# Nanobody changes against pyridoxamine 5'-phosphate oxidase

The target is pyridoxamine 5'-phosphate oxidase from Actinomycetes.

Target sequence: MPGTVSRRGPDGLLRPEGRLPFDVAAFLARPLVARLATRPLSVRPVWYLWEDETFWVITGSWSSLSRQLAADPAFTLVVDECEAADGRVRQVIARGTGAVTGIDAPRARRKLSRYLGPDESRWDPRFRLDGPAAGENRWARLVPDRLWTADLSFRPSAASGPYEDGAVRTEAVPADWASADAASFEGGPDPRTLHDDQT

Starting nanobody, numbered sequentially: QVQLQESGGGLVQAGGSLRLSCAASGSISDIDSMTWYRQAPGKQREWVATMFSDGGTEYASSVEGRFTLSRDNAKNTVYLQMNSLKPEDTAVYYCNLFKRGRQYWGQGTQVTVSS

Predicted starting complex, target first:
């Protein structure tokens, strides 16, 4: 099954352009690690909350992410799993624009509880929302204008005999997703800038 | 739908000051951020400064210490105070607003700093 593109429509909702290969909301609800790419070229692992069709990442004055998104809001974010023993490979690739904004404790608690558990008194102190460093935290609100969802699972070698099986096919990101990179940052009145480039 | 209008640009001698205004057609109390960019002829658009919803600010290194953001929520306006201006600050300055993940742009205001 090919991957599926979802695009954000005029109503503000992401709409798949075909059948989704798995439940994207359930997948993203897991406490996975995302890889977040920003401009100038930088890639970092992040924890996230998927809520209101938006990725929420905690950042702040202590992080170059805040300055990078303030300077250029374009982002690409990948969430995946690879369970090679089971042959399970699933991925979501998001592209869009993000903004840094003030943090709120309720959403921050929902995000952190997924990784650290429900009892804040047991959390590593650096993540505590009532600690002295908490005042430097902000949200990176990362709003996808498109998602690519793909199930790239394969039959693992332990489940097959030698010389007789075919591999599960891997699908590339669609060509129109590559064109979407050029549109991931909405330009100003004169949009000839590098963040409009298709690289 | 938010409309943005920049004003306060003009011609000034090096070492002088200007204050740019970015007025929004609606409330700015629920925005993510307001940002100033600038673009000189033949150059790429450059980030200048951003004010976040919590009142925090960030500045490009080229303007830090010389430029200051402020806002007036009653007038739905963000200000960029530009002091100690240099010829290198000559550009069209654009206001950008993020609200609920959407961007809105002003038309720009010209700033020219003569030597």
């Amino acid at each position: 099954m090919p991957g599926t593109v979802s695009r954000r429509g005029p109503d503000g909702l992401l709409r798949p352009e075909g059948r989704l290969p798995f439940d994207v909301a359930a997948f993203l609800a897991r406490p996975l690690v995302a890889r977040l790419a920003t401009r100038p070229l930088s890639v970092r692992p992040v924890w996230y909350l998927w809520e209101d069709e938006t990725f929420w990442v905690i950042t702040g004055s202590w992080s170059s992410l805040s300055r990078q998104l303030a300077a250029d809001p374009a982002f690409t974010l990948v969430v995946d799993e690879c369970e090679a023993a089971d042959g399970r490979v699933r991925q979501v690739i998001a592209r869009g624009t993000g903004a840094v904004t003030g943090i709120d404790a309720p959403r921050a608690r929902r995000k952190l509880s997924r990784y650290l558990g429900p009892d804040e008194s047991r959390w590593d102190p650096r993540f505590r929302l009532d600690g002295p460093a908490a005042g430097e935290n902000r949200w990176a609100r990362l709003v996808p204008d498109r998602l690519w969802t793909a199930d790239l699972s394969f039959r693992p070698s332990a489940a097959s005999g030698p010389y007789e099986d075919g591999a599960v096919r891997t699908e590339a990101v669609p060509a129109d997703w590559a064109s979407a990179d050029a549109a991931s940052f909405e330009g100003g009145p004169d949009p000839r800038t590098l963040h409009d480039d298709q690289t | 739908q938010v409309q943005l209008q920049e004003s306060g640009g003009g011609l000034v001698q090096a070492g002088g000051s200007l204050r740019l205004s970015c007025a929004a057609s609606g409330s700015i109390s629920d925005i993510d951020s307001m940002t100033w960019y600038r673009q000189a002829p033949g150059k790429q658009r450059e980030w200048v400064a951003t004010m976040f919803s919590d009142g925090g600010t960030e500045y490009a290194s080229s303007v830090e210490g010389r430029f200051t953001l402020s806002r007036d929520n009653a007038k739905n306006t963000v200000y960029l105070q530009m002091n100690s201006l240099k010829p290198e600050d000559t550009a069209v300055y654009y206001c950008n607003l993020f609200k609920r993940g959407r961007q809105y742009w002003g038309q720009g205001t010209q700033v020219t700093v003569s030597s």

All structures and binding outcomes here come from computation, not measurement.

## Candidate 1: p.Phe52Met/p.Ser53Gln

Will p.Phe52Met/p.Ser53Gln let the binder engage the target more strongly?

Prediction: No, far less strongly. In the starting binder's CDR2, Phe52 packs against target Val100 and Arg138, while Ser53 hydrogen-bonds to target Thr101 and the Gly102 backbone. The candidate has no reliable pose, so neither change can be singled out.

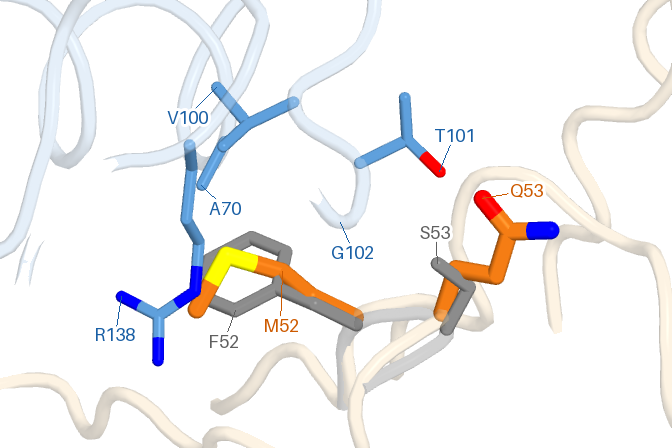
Overlay of p.Phe52Met/p.Ser53Gln on the earlier pose near target Val100, Thr101 and Arg138, with old side chains gray, new ones orange and target residues blue. Throughout, dashed lines are the polar contacts of just the one model drawn; some don't hold up in repeat predictions, and the text doesn't count them.

## Candidate 2: p.Phe52Gly/p.Gly56Ile

Can p.Phe52Gly/p.Gly56Ile be made without losing binding?

Prediction: No, binding likely drops sharply, and the pose is uncertain. Glycine removes the ring lying against target Val100 and Arg138, while isoleucine adds bulk where CDR2 only grazes Arg138. Either could be costly.

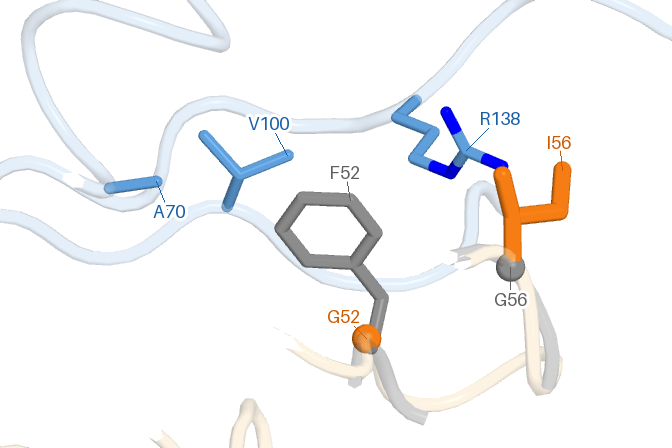
Overlay of p.Phe52Gly/p.Gly56Ile on the earlier pose near target Val100 and Arg138.

## Candidate 3: p.Thr50Ser/p.Ser53Thr

How would binding shift with p.Thr50Ser/p.Ser53Thr?

Prediction: It would likely weaken greatly. Thr53 keeps both hydrogen bonds, but Ser50, a methyl group smaller, hardly reaches target Ala70. Binder Asp54 also stops packing against target Arg138. Looser packing may explain the loss.

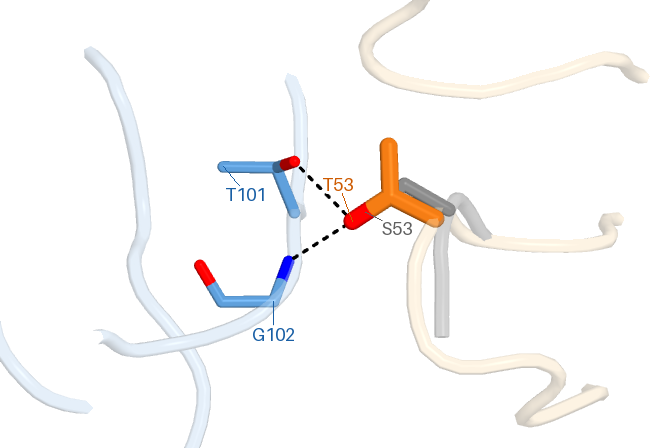
The p.Ser53Thr change beside target Thr101 and Gly102.

## Candidate 4: p.Phe52Ile/p.Ser53Asn

Will p.Phe52Ile/p.Ser53Asn give a stronger grip?

Prediction: Yes, a stronger one. Ile52 keeps target Val100 and Arg138 and adds Trp62 and Thr101, while Asn53 preserves both hydrogen bonds. The pose shifts, and binder Asp32 loses target Ala99, while binder Trp47 and Tyr59 lose target Arg67. Broader packing may outweigh this, though the credit belongs to the pair. This becomes the working design.

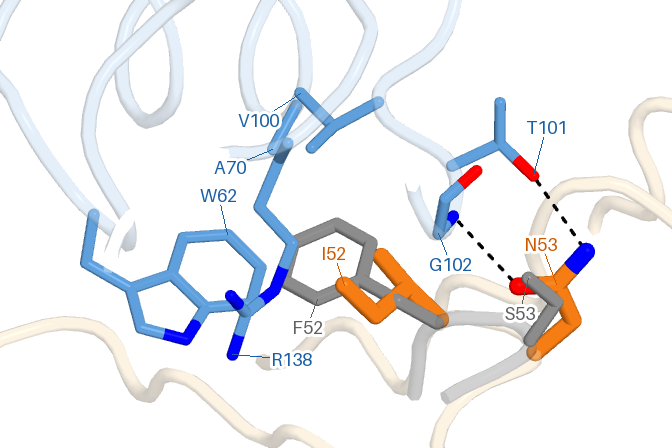
The p.Phe52Ile/p.Ser53Asn changes among target Trp62, Val100, Thr101, Gly102 and Arg138.

## Candidate 5: p.Ser33Met/p.Thr50Leu

Is binding safe with p.Ser33Met/p.Thr50Leu?

Prediction: No, it likely falls steeply. In CDR1, Met33 packs against target Ala99 and Val100, which serine only brushed. However, Leu50 loses threonine's contact with target Trp62 and scarcely meets Ala70. The pose moves, perhaps to accommodate the extra bulk.

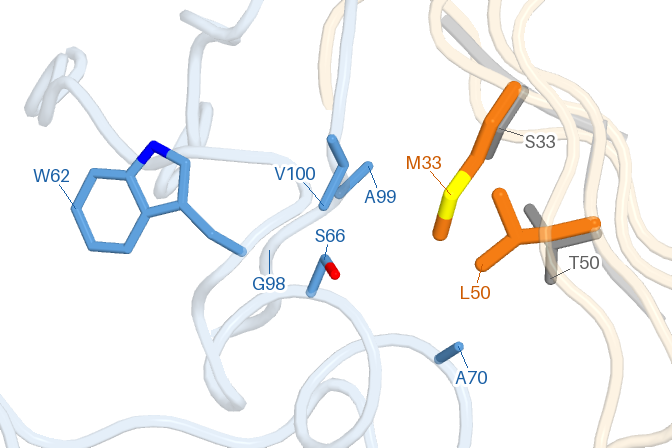
The p.Ser33Met/p.Thr50Leu changes near target Trp62, Ala70, Ala99 and Val100.

## Candidate 6: p.Ser33Asp/p.Arg102Lys

What would p.Ser33Asp/p.Arg102Lys do to binding?

Prediction: It would probably weaken markedly. Asp33 gains a salt bridge to target Arg141. In CDR3, Arg102's hydrogen bond to the target Pro10 backbone gives way to lysine packing on Gly12. The binder docks differently, so the new salt bridge is no simple addition to the old interface.

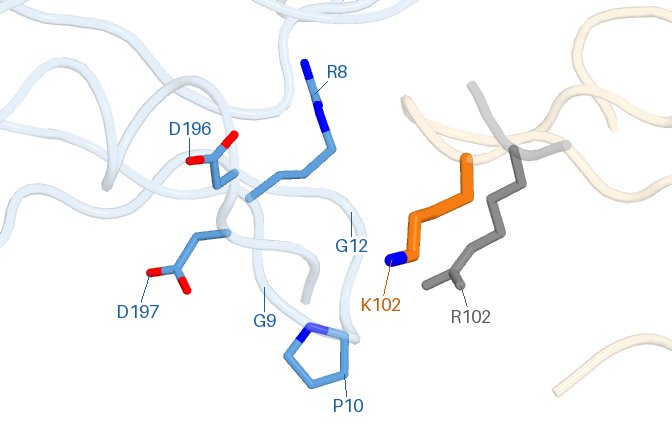
The p.Arg102Lys change near target Pro10 and Gly12.

## Candidate 7: p.Ile52Val

Will p.Ile52Val tighten the binder's hold?

Prediction: No, it holds about as strongly. Valine reaches the same target residues, Trp62, Val100, Thr101 and Arg138, suggesting that isoleucine's extra carbon is dispensable. Binder Arg45 and Trp105 pick up target Phe185 and Gly188, respectively, while binder Arg100 approaches the like-charged target Arg141. The working design keeps Ile52.

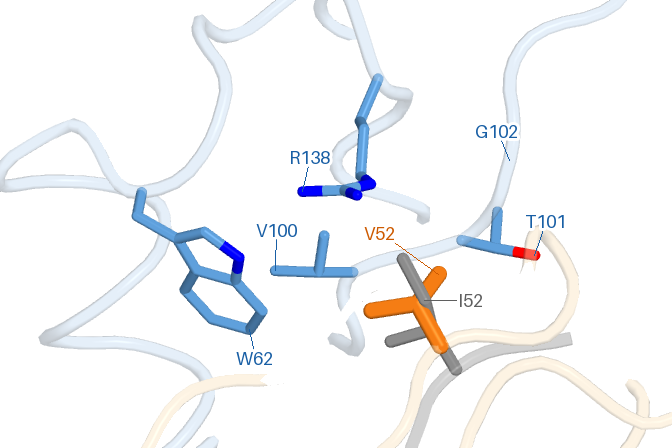
The p.Ile52Val change among target Trp62, Val100, Thr101 and Arg138.

## Candidate 8: p.Ile52Phe/p.Glu58Tyr

Can the binder take p.Ile52Phe/p.Glu58Tyr without losing affinity?

Prediction: No, a large loss is likely, with no dependable pose. Binder Ile52 and Glu58 both touch target Trp62, so two rings might crowd it. Phe52 is accommodated in the starting design, so it may be the surroundings that matter.

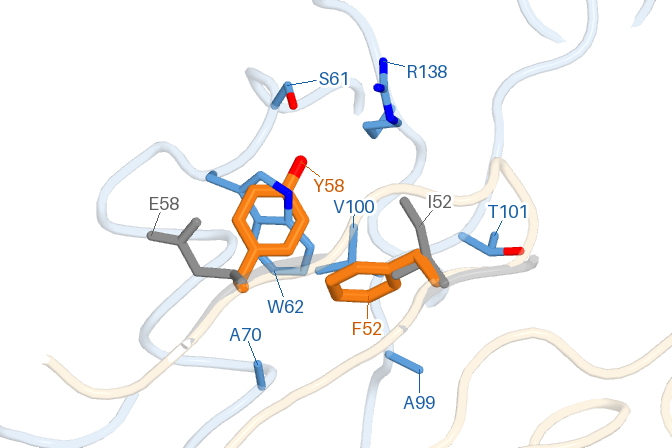
Overlay of p.Ile52Phe/p.Glu58Tyr on the earlier pose near target Trp62 and Val100.

## Candidate 9: p.Glu58Ser

How would binding respond to p.Glu58Ser?

Prediction: It would probably not shift. In CDR2, Glu58 packs against target Trp62 and Arg67; serine keeps the first contact and hydrogen-bonds to the second. Binder Tyr59 regains its backbone bond to Arg67, and binder Trp105 meets target Gly188 and Pro189. The negative charge appears unnecessary. The working design is unchanged.

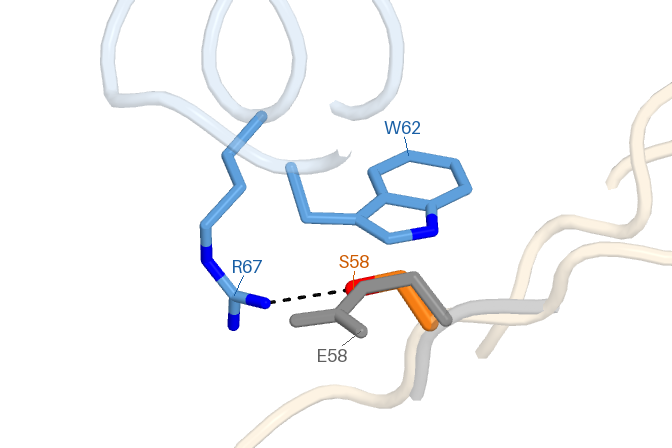
The p.Glu58Ser change beside target Trp62 and Arg67.

## Candidate 10: p.Asp54Gly

Will p.Asp54Gly let the binder engage more strongly?

Prediction: No, much less strongly, and no clear pose emerges. Asp54 in CDR2 forms a salt bridge with target Arg138 and packs against it and Gly102. Glycine removes the side chain and may loosen the loop, suggesting that this aspartate is an anchor.

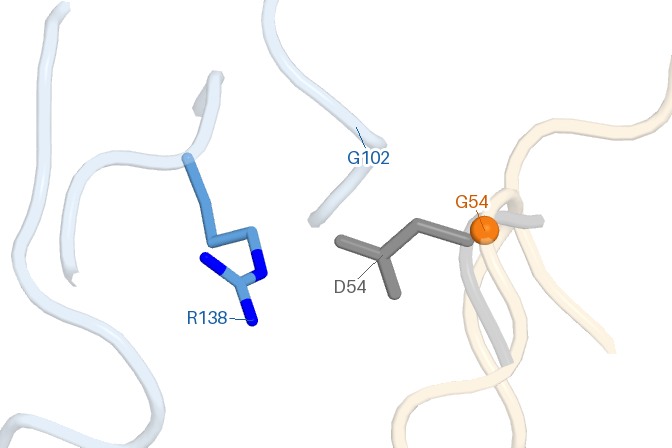
Overlay of p.Asp54Gly on the earlier pose near target Gly102 and Arg138.

## Candidate 11: p.Asn53Asp/p.Gln103Ser

Can p.Asn53Asp/p.Gln103Ser go in without harming binding?

Prediction: No, binding likely drops heavily, leaving the pose unresolved. Asn53 hydrogen-bonds to target Thr101 and the Gly102 backbone, and aspartate's side chain cannot normally donate such bonds. Gln103 in CDR3 only skims target Pro73 and Thr97, making position 53 the likelier, though unisolated, cause.

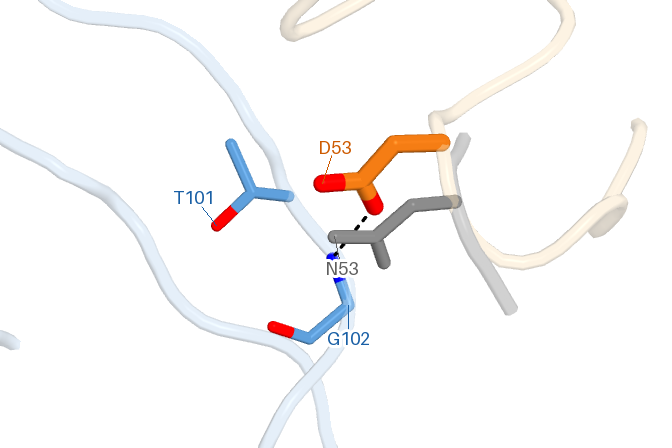
The p.Asn53Asp change beside target Thr101 and Gly102.

## Candidate 12: p.Asp32Asn/p.Ser33Thr

How would affinity move with p.Asp32Asn/p.Ser33Thr?

Prediction: It would likely weaken substantially, with no trustworthy pose. Asp32 in CDR1 hydrogen-bonds to target Thr101 and forms a salt bridge with Arg141, which neutral asparagine cannot. Thr33's added methyl near target Ala99 and Val100 could also contribute.

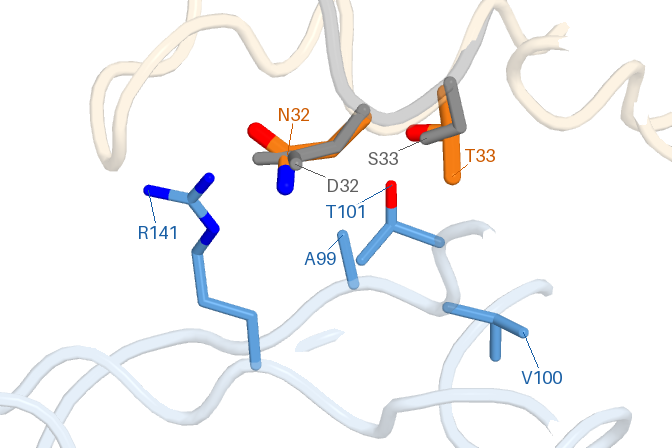
Overlay of p.Asp32Asn/p.Ser33Thr on the earlier pose near target Val100, Thr101 and Arg141.

## Candidate 13: p.Thr35Trp

Will p.Thr35Trp strengthen the interaction?

Prediction: No, it becomes far weaker, and the binder cannot be placed reliably. Thr35 in CDR1 makes only glancing contact with target Ala70. Light contact need not mean spare room, and tryptophan is probably too large beside this helix.

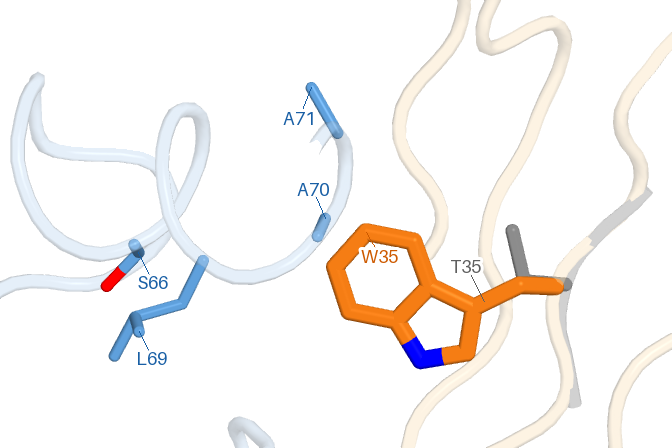
Overlay of p.Thr35Trp on the earlier pose near target Ser66, Leu69 and Ala70.

## Candidate 14: p.Glu58Met

Can p.Glu58Met be made without worrying about binding?

Prediction: Yes, binding should improve. Methionine keeps target Trp62 and Arg67 and adds Ser66 and Val100. Binder Trp47 again packs on Arg67, and binder Tyr59 recovers its backbone bond there. Serine restores that bond too, without benefit, so the gain more likely comes from wider packing by a flexible, nonpolar chain. This becomes the working design.

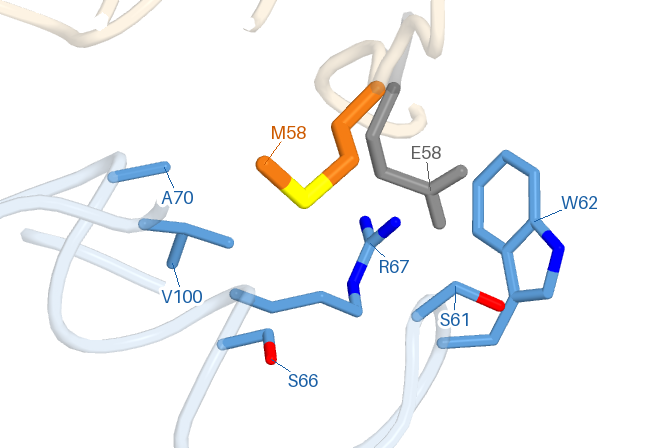
The p.Glu58Met change among target Trp62, Ser66, Arg67 and Val100.

## Candidate 15: p.Asp32Phe

How would binding shift if the binder took on p.Asp32Phe?

Prediction: It would probably weaken severely. The ring still packs against target Thr101 and Arg141, but aspartate's hydrogen bond and salt bridge vanish. The pose shifts, breaking binder Asn53's bond to Thr101 and binder Tyr59's to target Arg67. Packing alone seems a poor substitute for these polar contacts.

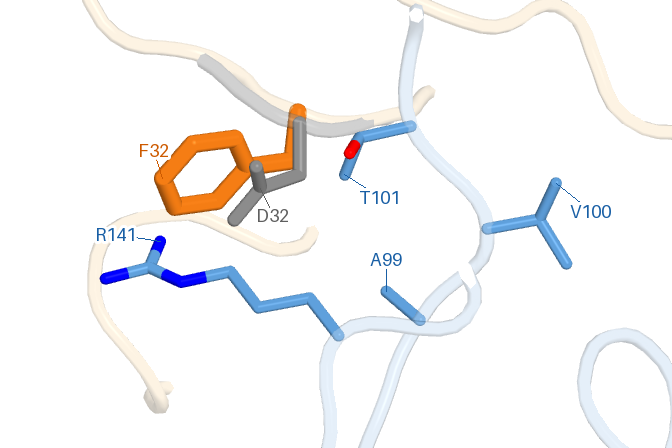
The p.Asp32Phe change beside target Thr101 and Arg141.

## Candidate 16: p.Thr50Gly/p.Gln103Phe

Will p.Thr50Gly/p.Gln103Phe make the binder hold more firmly?

Prediction: No, far less firmly, and without a settled pose. Thr50 lightly touches target Ala70, as Gln103 does Pro73 and Thr97. These slight contacts do not explain the loss, though glycine might destabilize its strand or phenylalanine crowd the target.

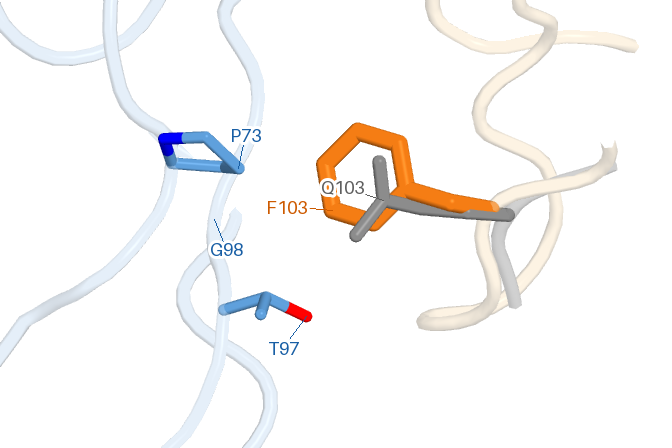
Overlay of p.Gln103Phe on the earlier pose near target Pro73, Thr97 and Gly98.

## What the predictions favor

The best design is candidate 14, carrying p.Phe52Ile/p.Ser53Asn/p.Glu58Met. It is predicted to bind far better than the start, with a confidently modelled interface.

Final sequence: QVQLQESGGGLVQAGGSLRLSCAASGSISDIDSMTWYRQAPGKQREWVATMINDGGTMYASSVEGRFTLSRDNAKNTVYLQMNSLKPEDTAVYYCNLFKRGRQYWGQGTQVTVSS

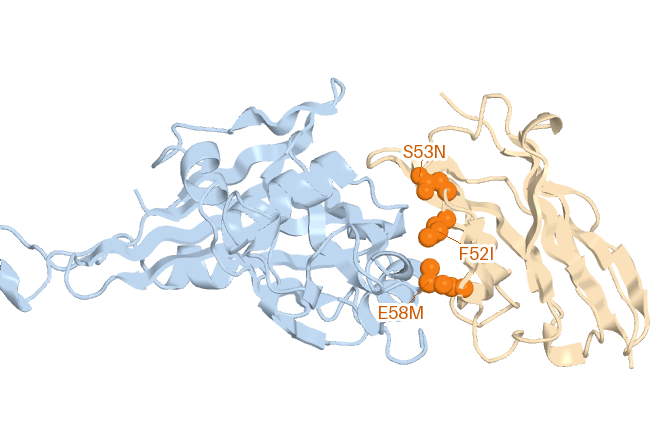
The final complex, with the target pale blue, the binder pale orange and side chains differing from the start as orange spheres.

The predictions favor aspartates at binder positions 32 and 54, paired with target Arg141 and Arg138. Position 53 suits a small, neutral hydrogen-bonding residue such as asparagine, facing target Thr101 and Gly102. Around target Val100 and Trp62, they favor isoleucine or valine at binder position 52 and methionine at 58.

Binder Tyr37, Trp47 and Tyr59 hold the target helix bearing Arg67 and Ala70, while binder Phe98 covers the strand from Thr97 to Ala99. None is varied, so their importance is inferred from contacts.

The predictions argue against removing either aspartate or placing tryptophan at binder position 35. Every candidate altering binder Ser33 or Thr50 also fares much worse, although always with a second change, so keeping both is the cautious choice.